# A helical minibinder against ribosome-binding factor A

The starting design is an 80-residue minibinder that lays its first helix across bacterial ribosome-binding factor A. All structures and effects described here are computed, and none comes from a measurement.

Target sequence: MKRQRLDKIDRLIQRELARIVREDLKDPRLGFVTITRVETTADLNYAKVHVGCIGDRHQAKQSLLALESAKRFLRGELGEAVDLRHTPELQFVEDRSAEKAIAVTHLIDEVVKERPGE

Starting design: HNHSERRAELARLRRQLKANFKIYQSLQDRILVLEDELDDAEGDDDERARTIRRLKAAYASKSSTARRIASIEAQIDALQ

Backbone model:
Amino acid sequence: MKRQRLDKIDRLIQRELARIVREDLKDPRLGFVTITRVETTADLNYAKVHVGCIGDRHQAKQSLLALESAKRFLRGELGEAVDLRHTPELQFVEDRSAEKAIAVTHLIDEVVKERPGE
Amino acid sequence: HNHSERRAELARLRRQLKANFKIYQSLQDRILVLEDELDDAEGDDDERARTIRRLKAAYASKSSTARRIASIEAQIDALQ
Repeated sequence: MKRQRLDKIDRLIQRELARIVREDLKDPRLGFVTITRVETTADLNYAKVHVGCIGDRHQAKQSLLALESAKRFLRGELGEAVDLRHTPELQFVEDRSAEKAIAVTHLIDEVVKERPGE
Repeated sequence: HNHSERRAELARLRRQLKANFKIYQSLQDRILVLEDELDDAEGDDDERARTIRRLKAAYASKSSTARRIASIEAQIDALQ
């Protein structure tokens, strides 16, 4: 599959999956999460879903557990929402690049580093 | 010492966090749409230029909203 078409598929999955998580997932463990990137394999068998989590490490872990518990539900909803011949299996990974982003994460890391043990 | 005032302030901050998070998500959705439009505007220099300006503005707004979210998060942490 050509790179441009795969990039369009990644954006489609990201938009539809973000909507489904926002509107349809009712797990109380789910905190403030945002899908920051999707990387789908060329054969459409797998999609790595990068998730930025807001809150401390415990809240982030709880959010990722909620997404993992809902993996089959989310794939099913995605399959109904997108017109792909094969709906990829979802693999959720935490995106810590938002914590290291120059504008937000680096400023926060500098403040937290100066106050260890808080 | 004043549990009622602290609880009211936490509730206010959590409402603000939720509102700004919705703005952040809307900007992400808009950026994805604009990226598709940029890809689809191949060969139309005026449309590509407009889309790039809108992308730059959306990214700037997303960054500003992210800073606001981080500030609200820090205020919540300070009260807990």

At one end of the interface, the binder's Leu17, Lys18 and Phe21 gather around target Phe32, while Ile69 reaches from the second helix to target Ile54. In the middle, the binder's Tyr24, Gln25 and Gln28 follow a target strand around Thr34. At the other end, the binder's Leu32 and several acidic residues face a target helix bearing Lys8, Arg11 and Arg15.

Each trial modifies the parent sequence, meaning the best design so far. Residues belong to the binder unless marked as the target's.

## The central strand and the second helix

What does Gln28Ile/Ile69Tyr do, given that Gln28 hydrogen-bonds to target Thr34 and the backbone of target Ile35, and Ile69 rests on target Ile54? The pair is predicted to destabilize the complex. In a shifted pose, Ile28 meets target Thr36 and Tyr69 bonds to the backbone of target Cys53. Leu17 leaves target Phe32 and Asp29 loses its salt bridge to target Arg22, so the losses may outweigh the gains.

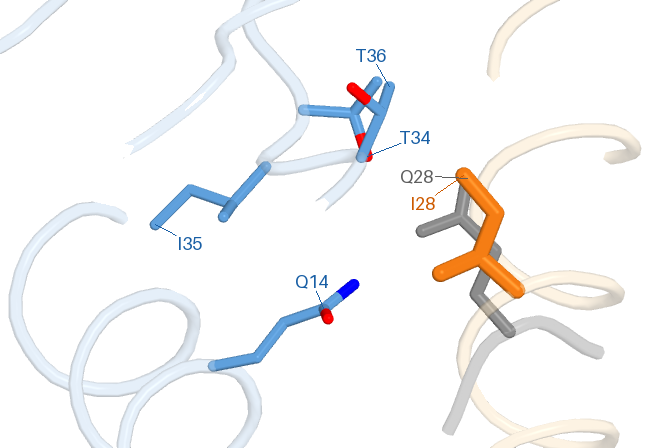
Gln28Ile, with the old side chain gray, the new one orange, and target Gln14, Thr34, Ile35 and Thr36 blue. These views use one predicted model apiece and draw its polar contacts as dashes; the text goes by what most predictions agree on, which may be fewer bonds.

How does Arg67Ala/Glu73Ser fare on the second helix, where Arg67 has no lasting target contact and Glu73 only grazes target Ile54 and Gly55? The predicted effect is negative. Neither new residue engages the target, and the contacts offer no clear explanation.

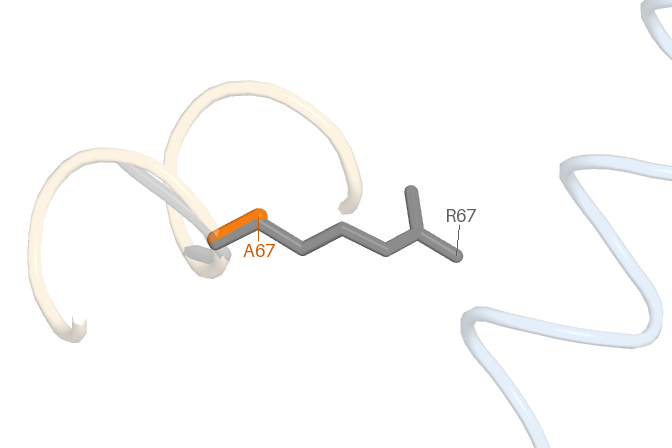
Arg67Ala, with no target residue near enough to draw.

Leu17 lies against target Phe32, while Arg67 is free of the target, so what follows from Leu17Glu/Arg67Tyr? The modelled interface deteriorates sharply. The binder has no reliable placement, which leaves the new contacts unknown and the responsibility of each replacement unresolved.

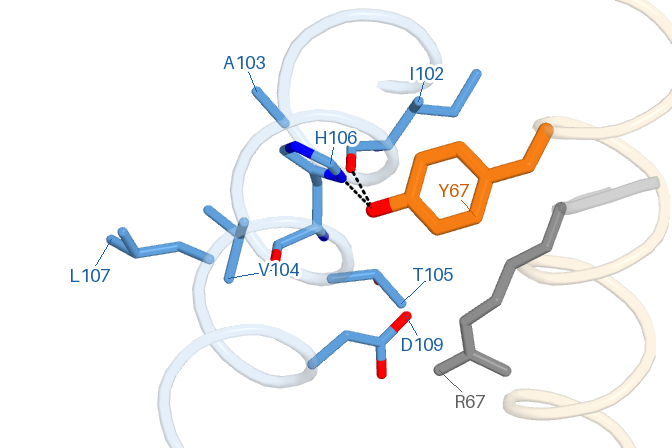
Arg67Tyr, shown with target residues including Ile102, Val104 and His106.

## Facing the basic helix

What happens with Leu17Met/Leu32Phe, which alters the leucine on target Phe32 and the one nestled among target Arg11, Gln14 and Arg15? The predicted effect is strongly negative. No dependable pose emerges. An aromatic ring may fit poorly between those long target side chains, although Met17 could also contribute.

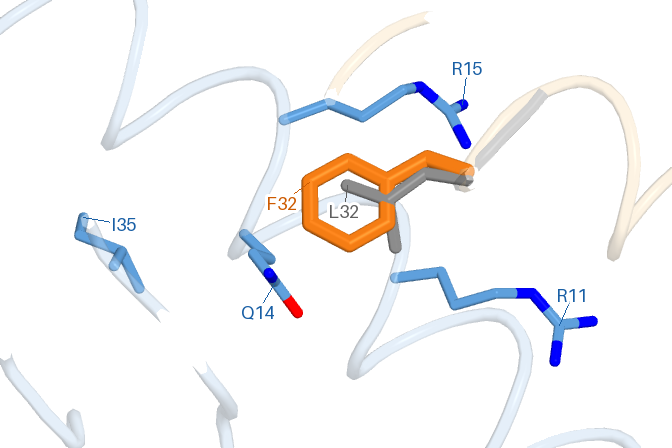
Leu32Phe, shown with target Arg11, Gln14, Arg15 and Ile35.

What if Leu32Ser/Arg67Lys puts a small polar residue in that same niche and exchanges the unengaged Arg67? This is predicted to destabilize the complex greatly. The binder shifts, Ser32 hydrogen-bonds to target Arg11 and Arg15, and Ile52 and Tyr59 reach target Val112 and Val104. These additions probably cannot make up for leucine's nonpolar packing against the arginine stems.

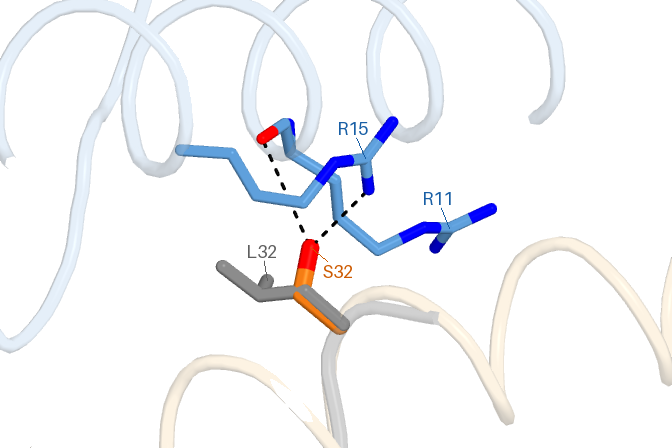
Leu32Ser, shown with target Arg11 and Arg15.

Asp36 forms salt bridges with target Arg11 and Arg15, and Asp39 with target Arg11, so how does Asp36His/Asp39Arg fare? The modelled interface deteriorates severely, leaving no trustworthy pose. Removing both acids and adding a positive charge probably turns attraction to this basic surface into repulsion.

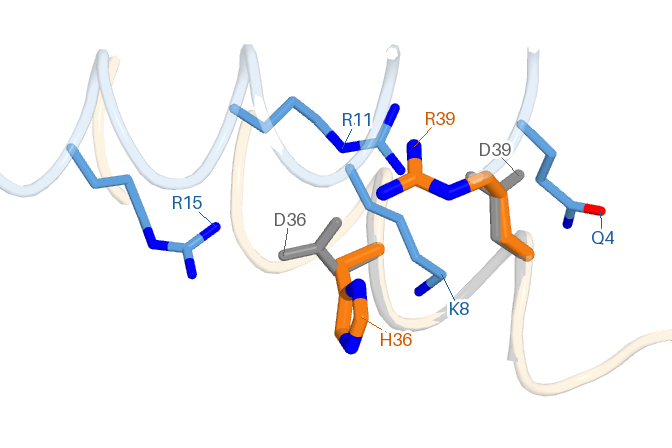
Asp36His/Asp39Arg, shown with target Gln4, Lys8, Arg11 and Arg15.

## Between the strand and the basic helix

What does Gln28Ile/Asp29Met do when it removes both Gln28's hydrogen bonds to the target strand and Asp29's salt bridge to target Arg22? It is predicted to stabilize the complex, and this variant becomes the parent sequence. Ile28 sits on target Thr36, and Met29 brushes target Ala18. As the pose shifts, Leu17 leaves target Phe32, but Phe21 gains target Gly52 and Cys53, and Gln25 settles against target Thr34. Better nonpolar packing is a plausible reason. Since Gln28Ile also appears in the first trial, its companion replacement evidently matters.

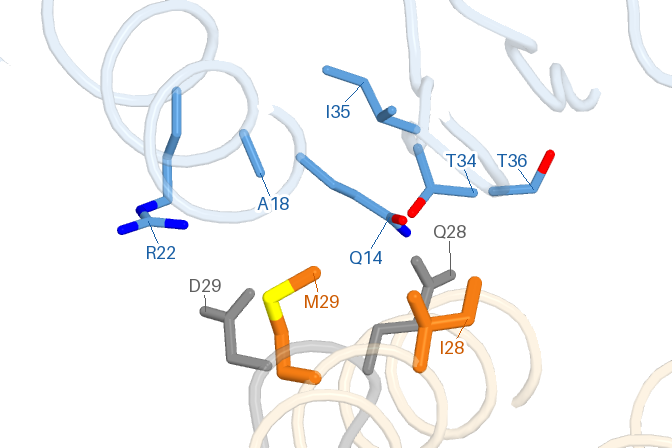
Gln28Ile/Asp29Met, shown with target Ala18, Arg22, Thr34 and Thr36.

Gln25 now touches target Thr34 and bonds to the backbone of target Val33, while Ile69 has no steady partner, so what comes of Gln25Met/Ile69Phe? The predicted effect is large and negative. Phe69 reaches target Ile54, but Met25 only skims the strand. A long side chain unable to make such a hydrogen bond may suit position 25 poorly, though the added bulk at 69 could matter too.

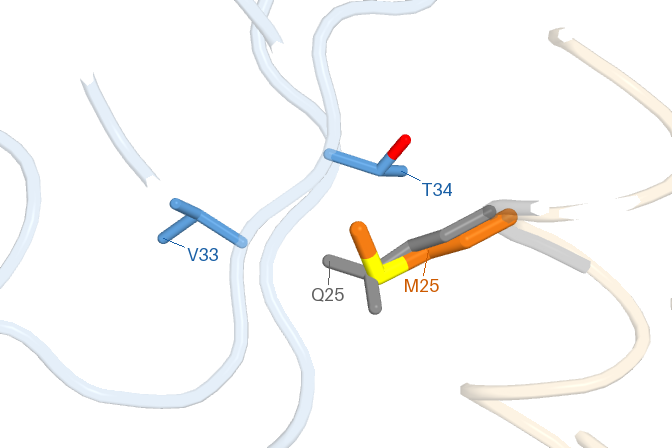
Gln25Met, shown with target Val33 and Thr34.

How does the complex respond to Met29Ile/Leu32Asp, which changes a light contact with target Ala18 and the leucine among target Arg11, Gln14 and Arg15? The modelled interface deteriorates greatly, and the binder's position becomes uncertain. Although aspartate complements the arginines in charge, it probably lacks the nonpolar surface this niche needs. Ile29 may add to the cost.

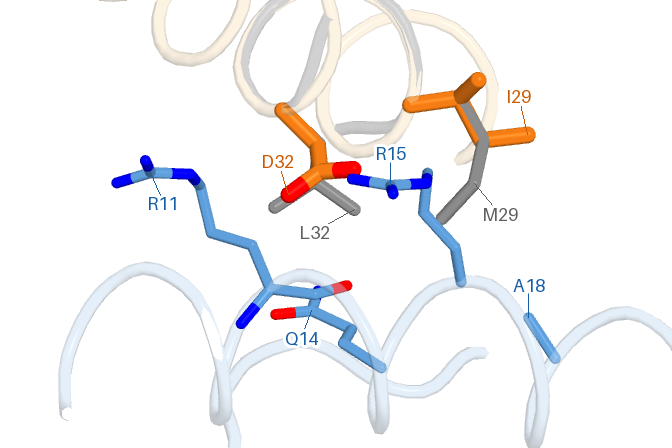
Met29Ile/Leu32Asp, shown with target Arg11, Gln14, Arg15 and Ala18.

What about Leu32Arg/Ala66Gly, replacing the same leucine and an alanine that grazes target Ala98? The pair is predicted to destabilize the complex severely. With no credible pose to inspect, the likely causes are repulsion between Arg32 and the target's arginines, and glycine's tendency to loosen a helix.

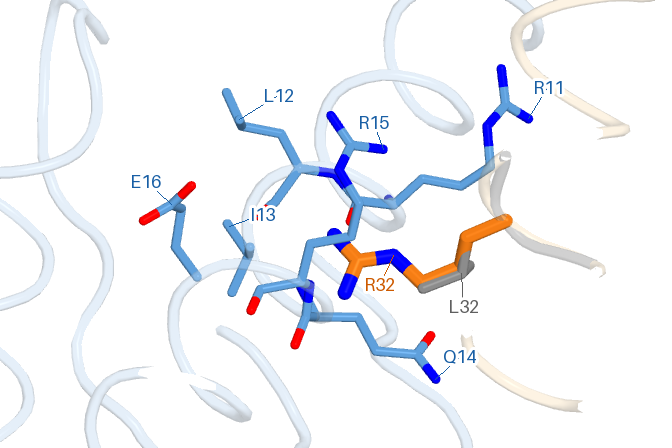
Leu32Arg, shown with the target stretch from Arg11 to Glu16.

## The two ends of the interface

Phe21 spans target Phe32 to Thr34 and Gly52 to Ile54, and Glu35 forms a salt bridge with target Arg11, so what does Phe21Met/Glu35Thr do? Its predicted effect is negative. Met21 retains only target Phe32 and Ile54, Thr35 touches target Arg11 without pairing charges, and Lys18 loses target Phe32. Methionine probably covers this patch less well than a broad ring.

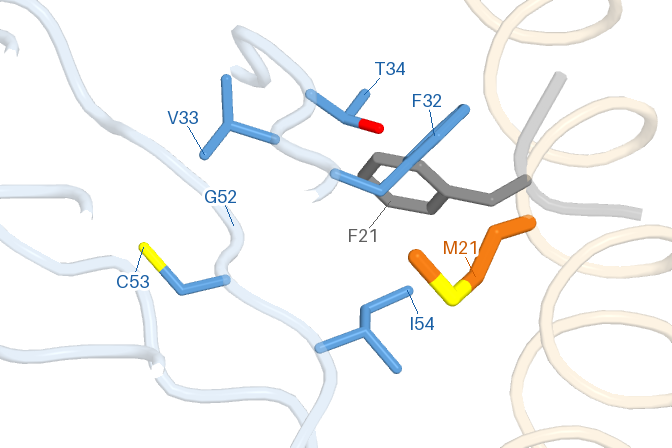
Phe21Met, shown with target Phe32 to Thr34 and Gly52 to Ile54.

What results from Leu32Asp/Ala66Phe, which changes the leucine on the target's basic helix and enlarges the alanine near target Ala98? A large destabilization of the complex is predicted, with no reliable placement. Asp32 has now fared badly with different companions, which suggests that losing leucine is the shared problem.

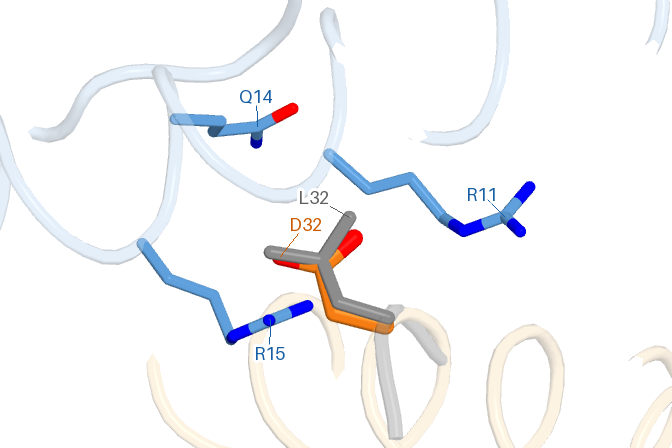
Leu32Asp, shown with target Arg11, Gln14 and Arg15.

With Leu17 now resting on target Ile54 and Glu35 paired with target Arg11, how does Leu17Glu/Glu35Lys fare? The modelled interface improves, and both replacements enter the parent sequence. Glu17 lightly touches target Ile54 and Gly55, Lys35 lies along target Arg11, and Gln25 gains target Phe32. Yet the salt bridge disappears, Tyr24 leaves target Thr34, and Arg48 approaches the like charge of target Arg115, so the contacts do not readily explain the gain. Glu17 is evidently acceptable here, despite its earlier showing with Tyr67.

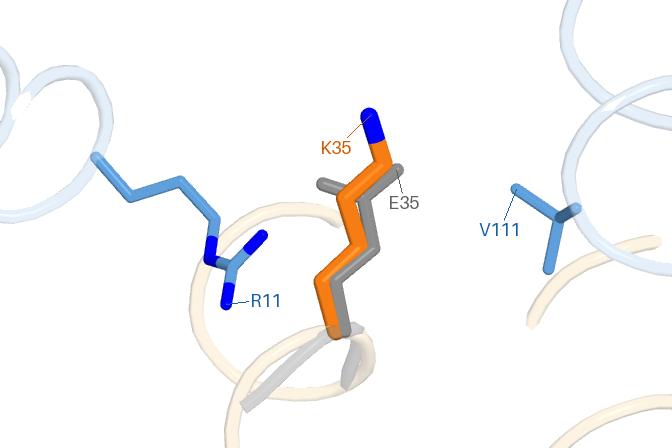
Glu35Lys, shown with target Arg11 and Val111.

What follows from Lys18Val/Gln25Ser, when Lys18 leans on target Ile54 and Gln25 touches target Phe32 and Thr34 while bonding to the backbone of target Val33? The predicted effect is positive, making this the new parent sequence. Val18 contacts target Phe32 and Ile54, Ser25 hydrogen-bonds to target Thr34, Tyr24 returns to that threonine, and Arg48 moves clear of target Arg115. The shorter side chains may seat the helix more snugly, each matching the polarity of its partners.

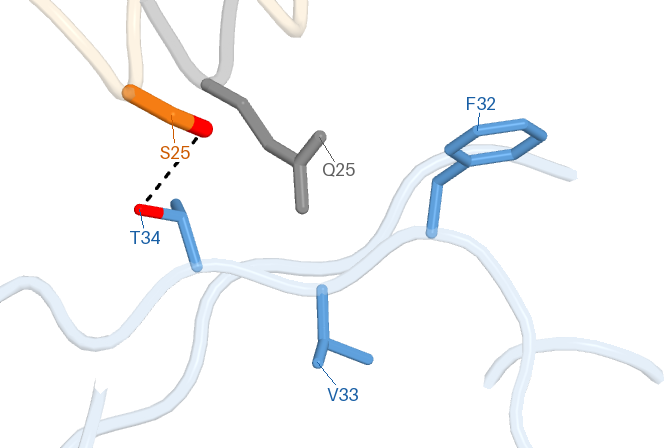
Gln25Ser, shown with target Phe32, Val33 and Thr34.

## The rim and the outer surface

Neither His3 nor Glu47 keeps contact with the target, so what does His3Asp/Glu47Arg do? The modelled interface is essentially unchanged, and the parent sequence stays. The new residues also lack target partners, which probably explains why their charges matter little.

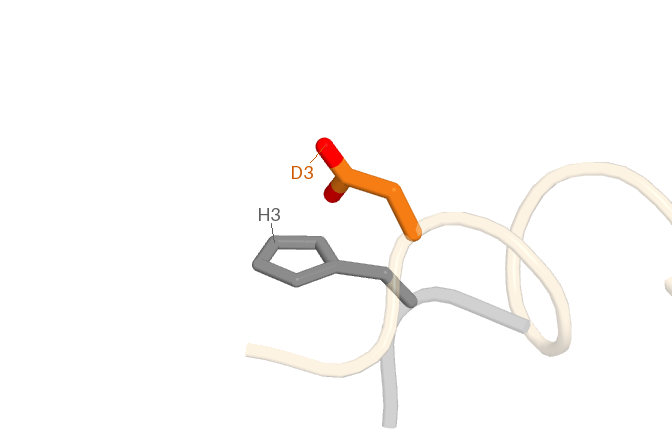
His3Asp, with no target residue near enough to draw.

How does Thr51Ile/Ile69Tyr fare, with Thr51 off the interface and Ile69 just brushing target Ile54? It is predicted to destabilize the complex. The pose shifts, and Tyr69 makes only glancing contact with target Cys53, Ile54 and Gly55. The ring may disturb the seating in this combination, but an indirect effect of Ile51 remains possible.

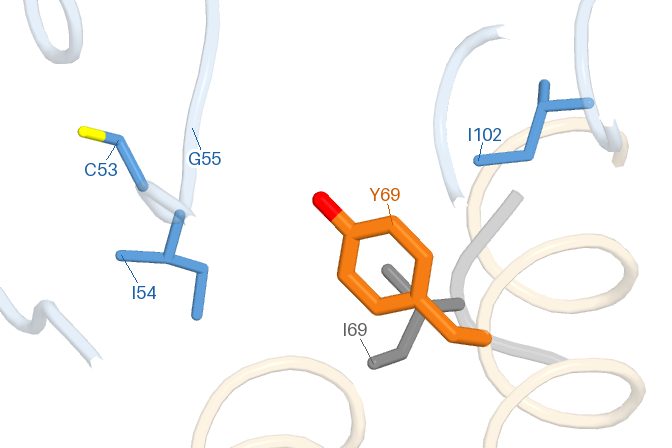
Ile69Tyr, shown with target Cys53, Ile54, Gly55 and Ile102.

What comes of Asn2Ser/Arg54Lys, at two positions without steady target contact? The predicted effect is about neutral, and neither replacement is kept. Both are chemically mild and remain off the interface, a likely reason for the lack of change.

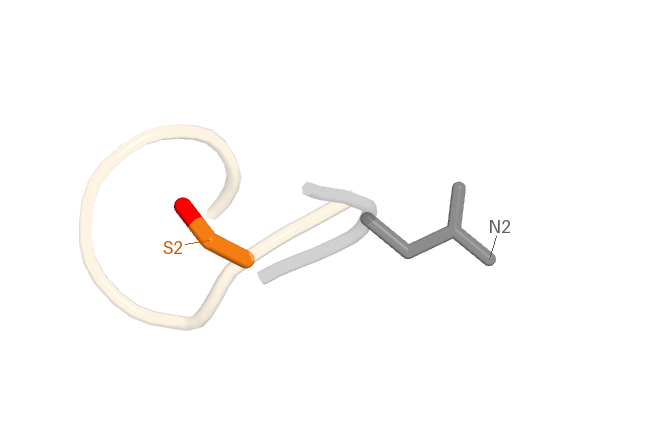
Asn2Ser, with no target residue near enough to draw.

What does Gln16Leu/Ile69Tyr do, given that Gln16 has no target partner and Ile69 skims target Ile54? Predicted stability is about the same, so the parent sequence is retained. Leu16 stays unengaged, while Tyr69 bonds to the backbone of target Gly55 and rests on target Ala98. These contacts may merely offset the cost of accommodating the ring.

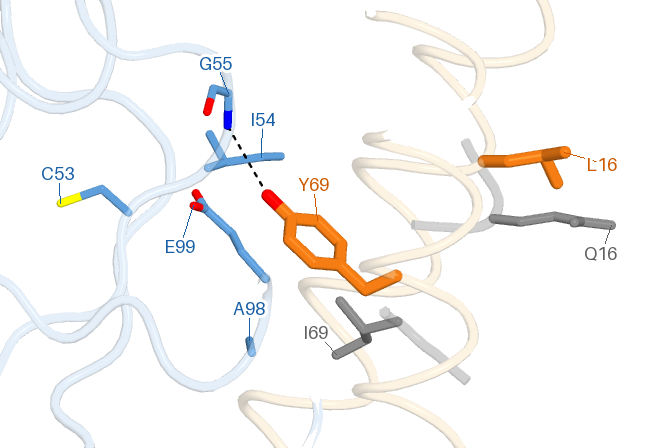
Gln16Leu/Ile69Tyr, shown with target Cys53, Ile54, Gly55, Ala98 and Glu99.

## The whole interface

The best design carries Leu17Glu/Lys18Val/Gln25Ser/Gln28Ile/Asp29Met/Glu35Lys. Together these replacements are predicted to stabilize the complex greatly relative to the start, and the interface is modelled with confidence.

Final design: HNHSERRAELARLRRQEVANFKIYSSLIMRILVLKDELDDAEGDDDERARTIRRLKAAYASKSSTARRIASIEAQIDALQ

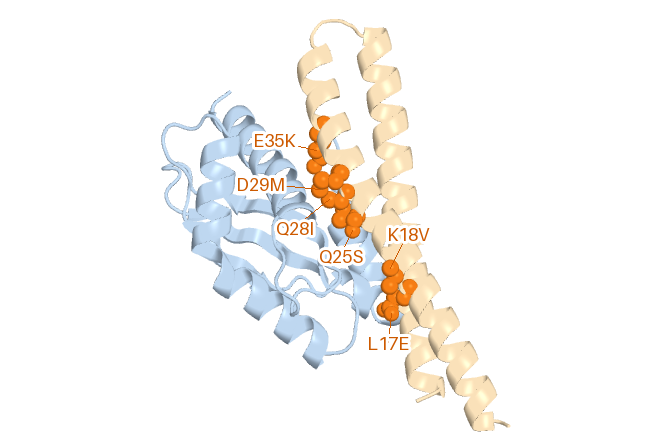
The final complex, with the target pale blue, the binder pale orange and the side chains that differ from the start as orange spheres.

The predictions favor a helix with two nonpolar anchors: a broad ring at position 21 across the patch around target Phe32 and Ile54, and leucine at 32 among target Arg11, Gln14 and Arg15. Acids at 36 and 39 supply salt bridges to those arginines, whereas 35 need not be acidic. Valine at 18 with a small hydrogen-bonding residue at 25 is favored, as are nonpolar residues at 28 and 29 facing target Thr36 and Ala18, though the evidence supports these as pairs.

The predictions argue against aromatic, small polar or charged residues at 32, and against removing the acids at 36 and 39 together. More tentatively, they disfavor methionine at 21 or 25. No variant with an aromatic residue at 69 brings a predicted gain, and neither does any that changes only the surface away from the target.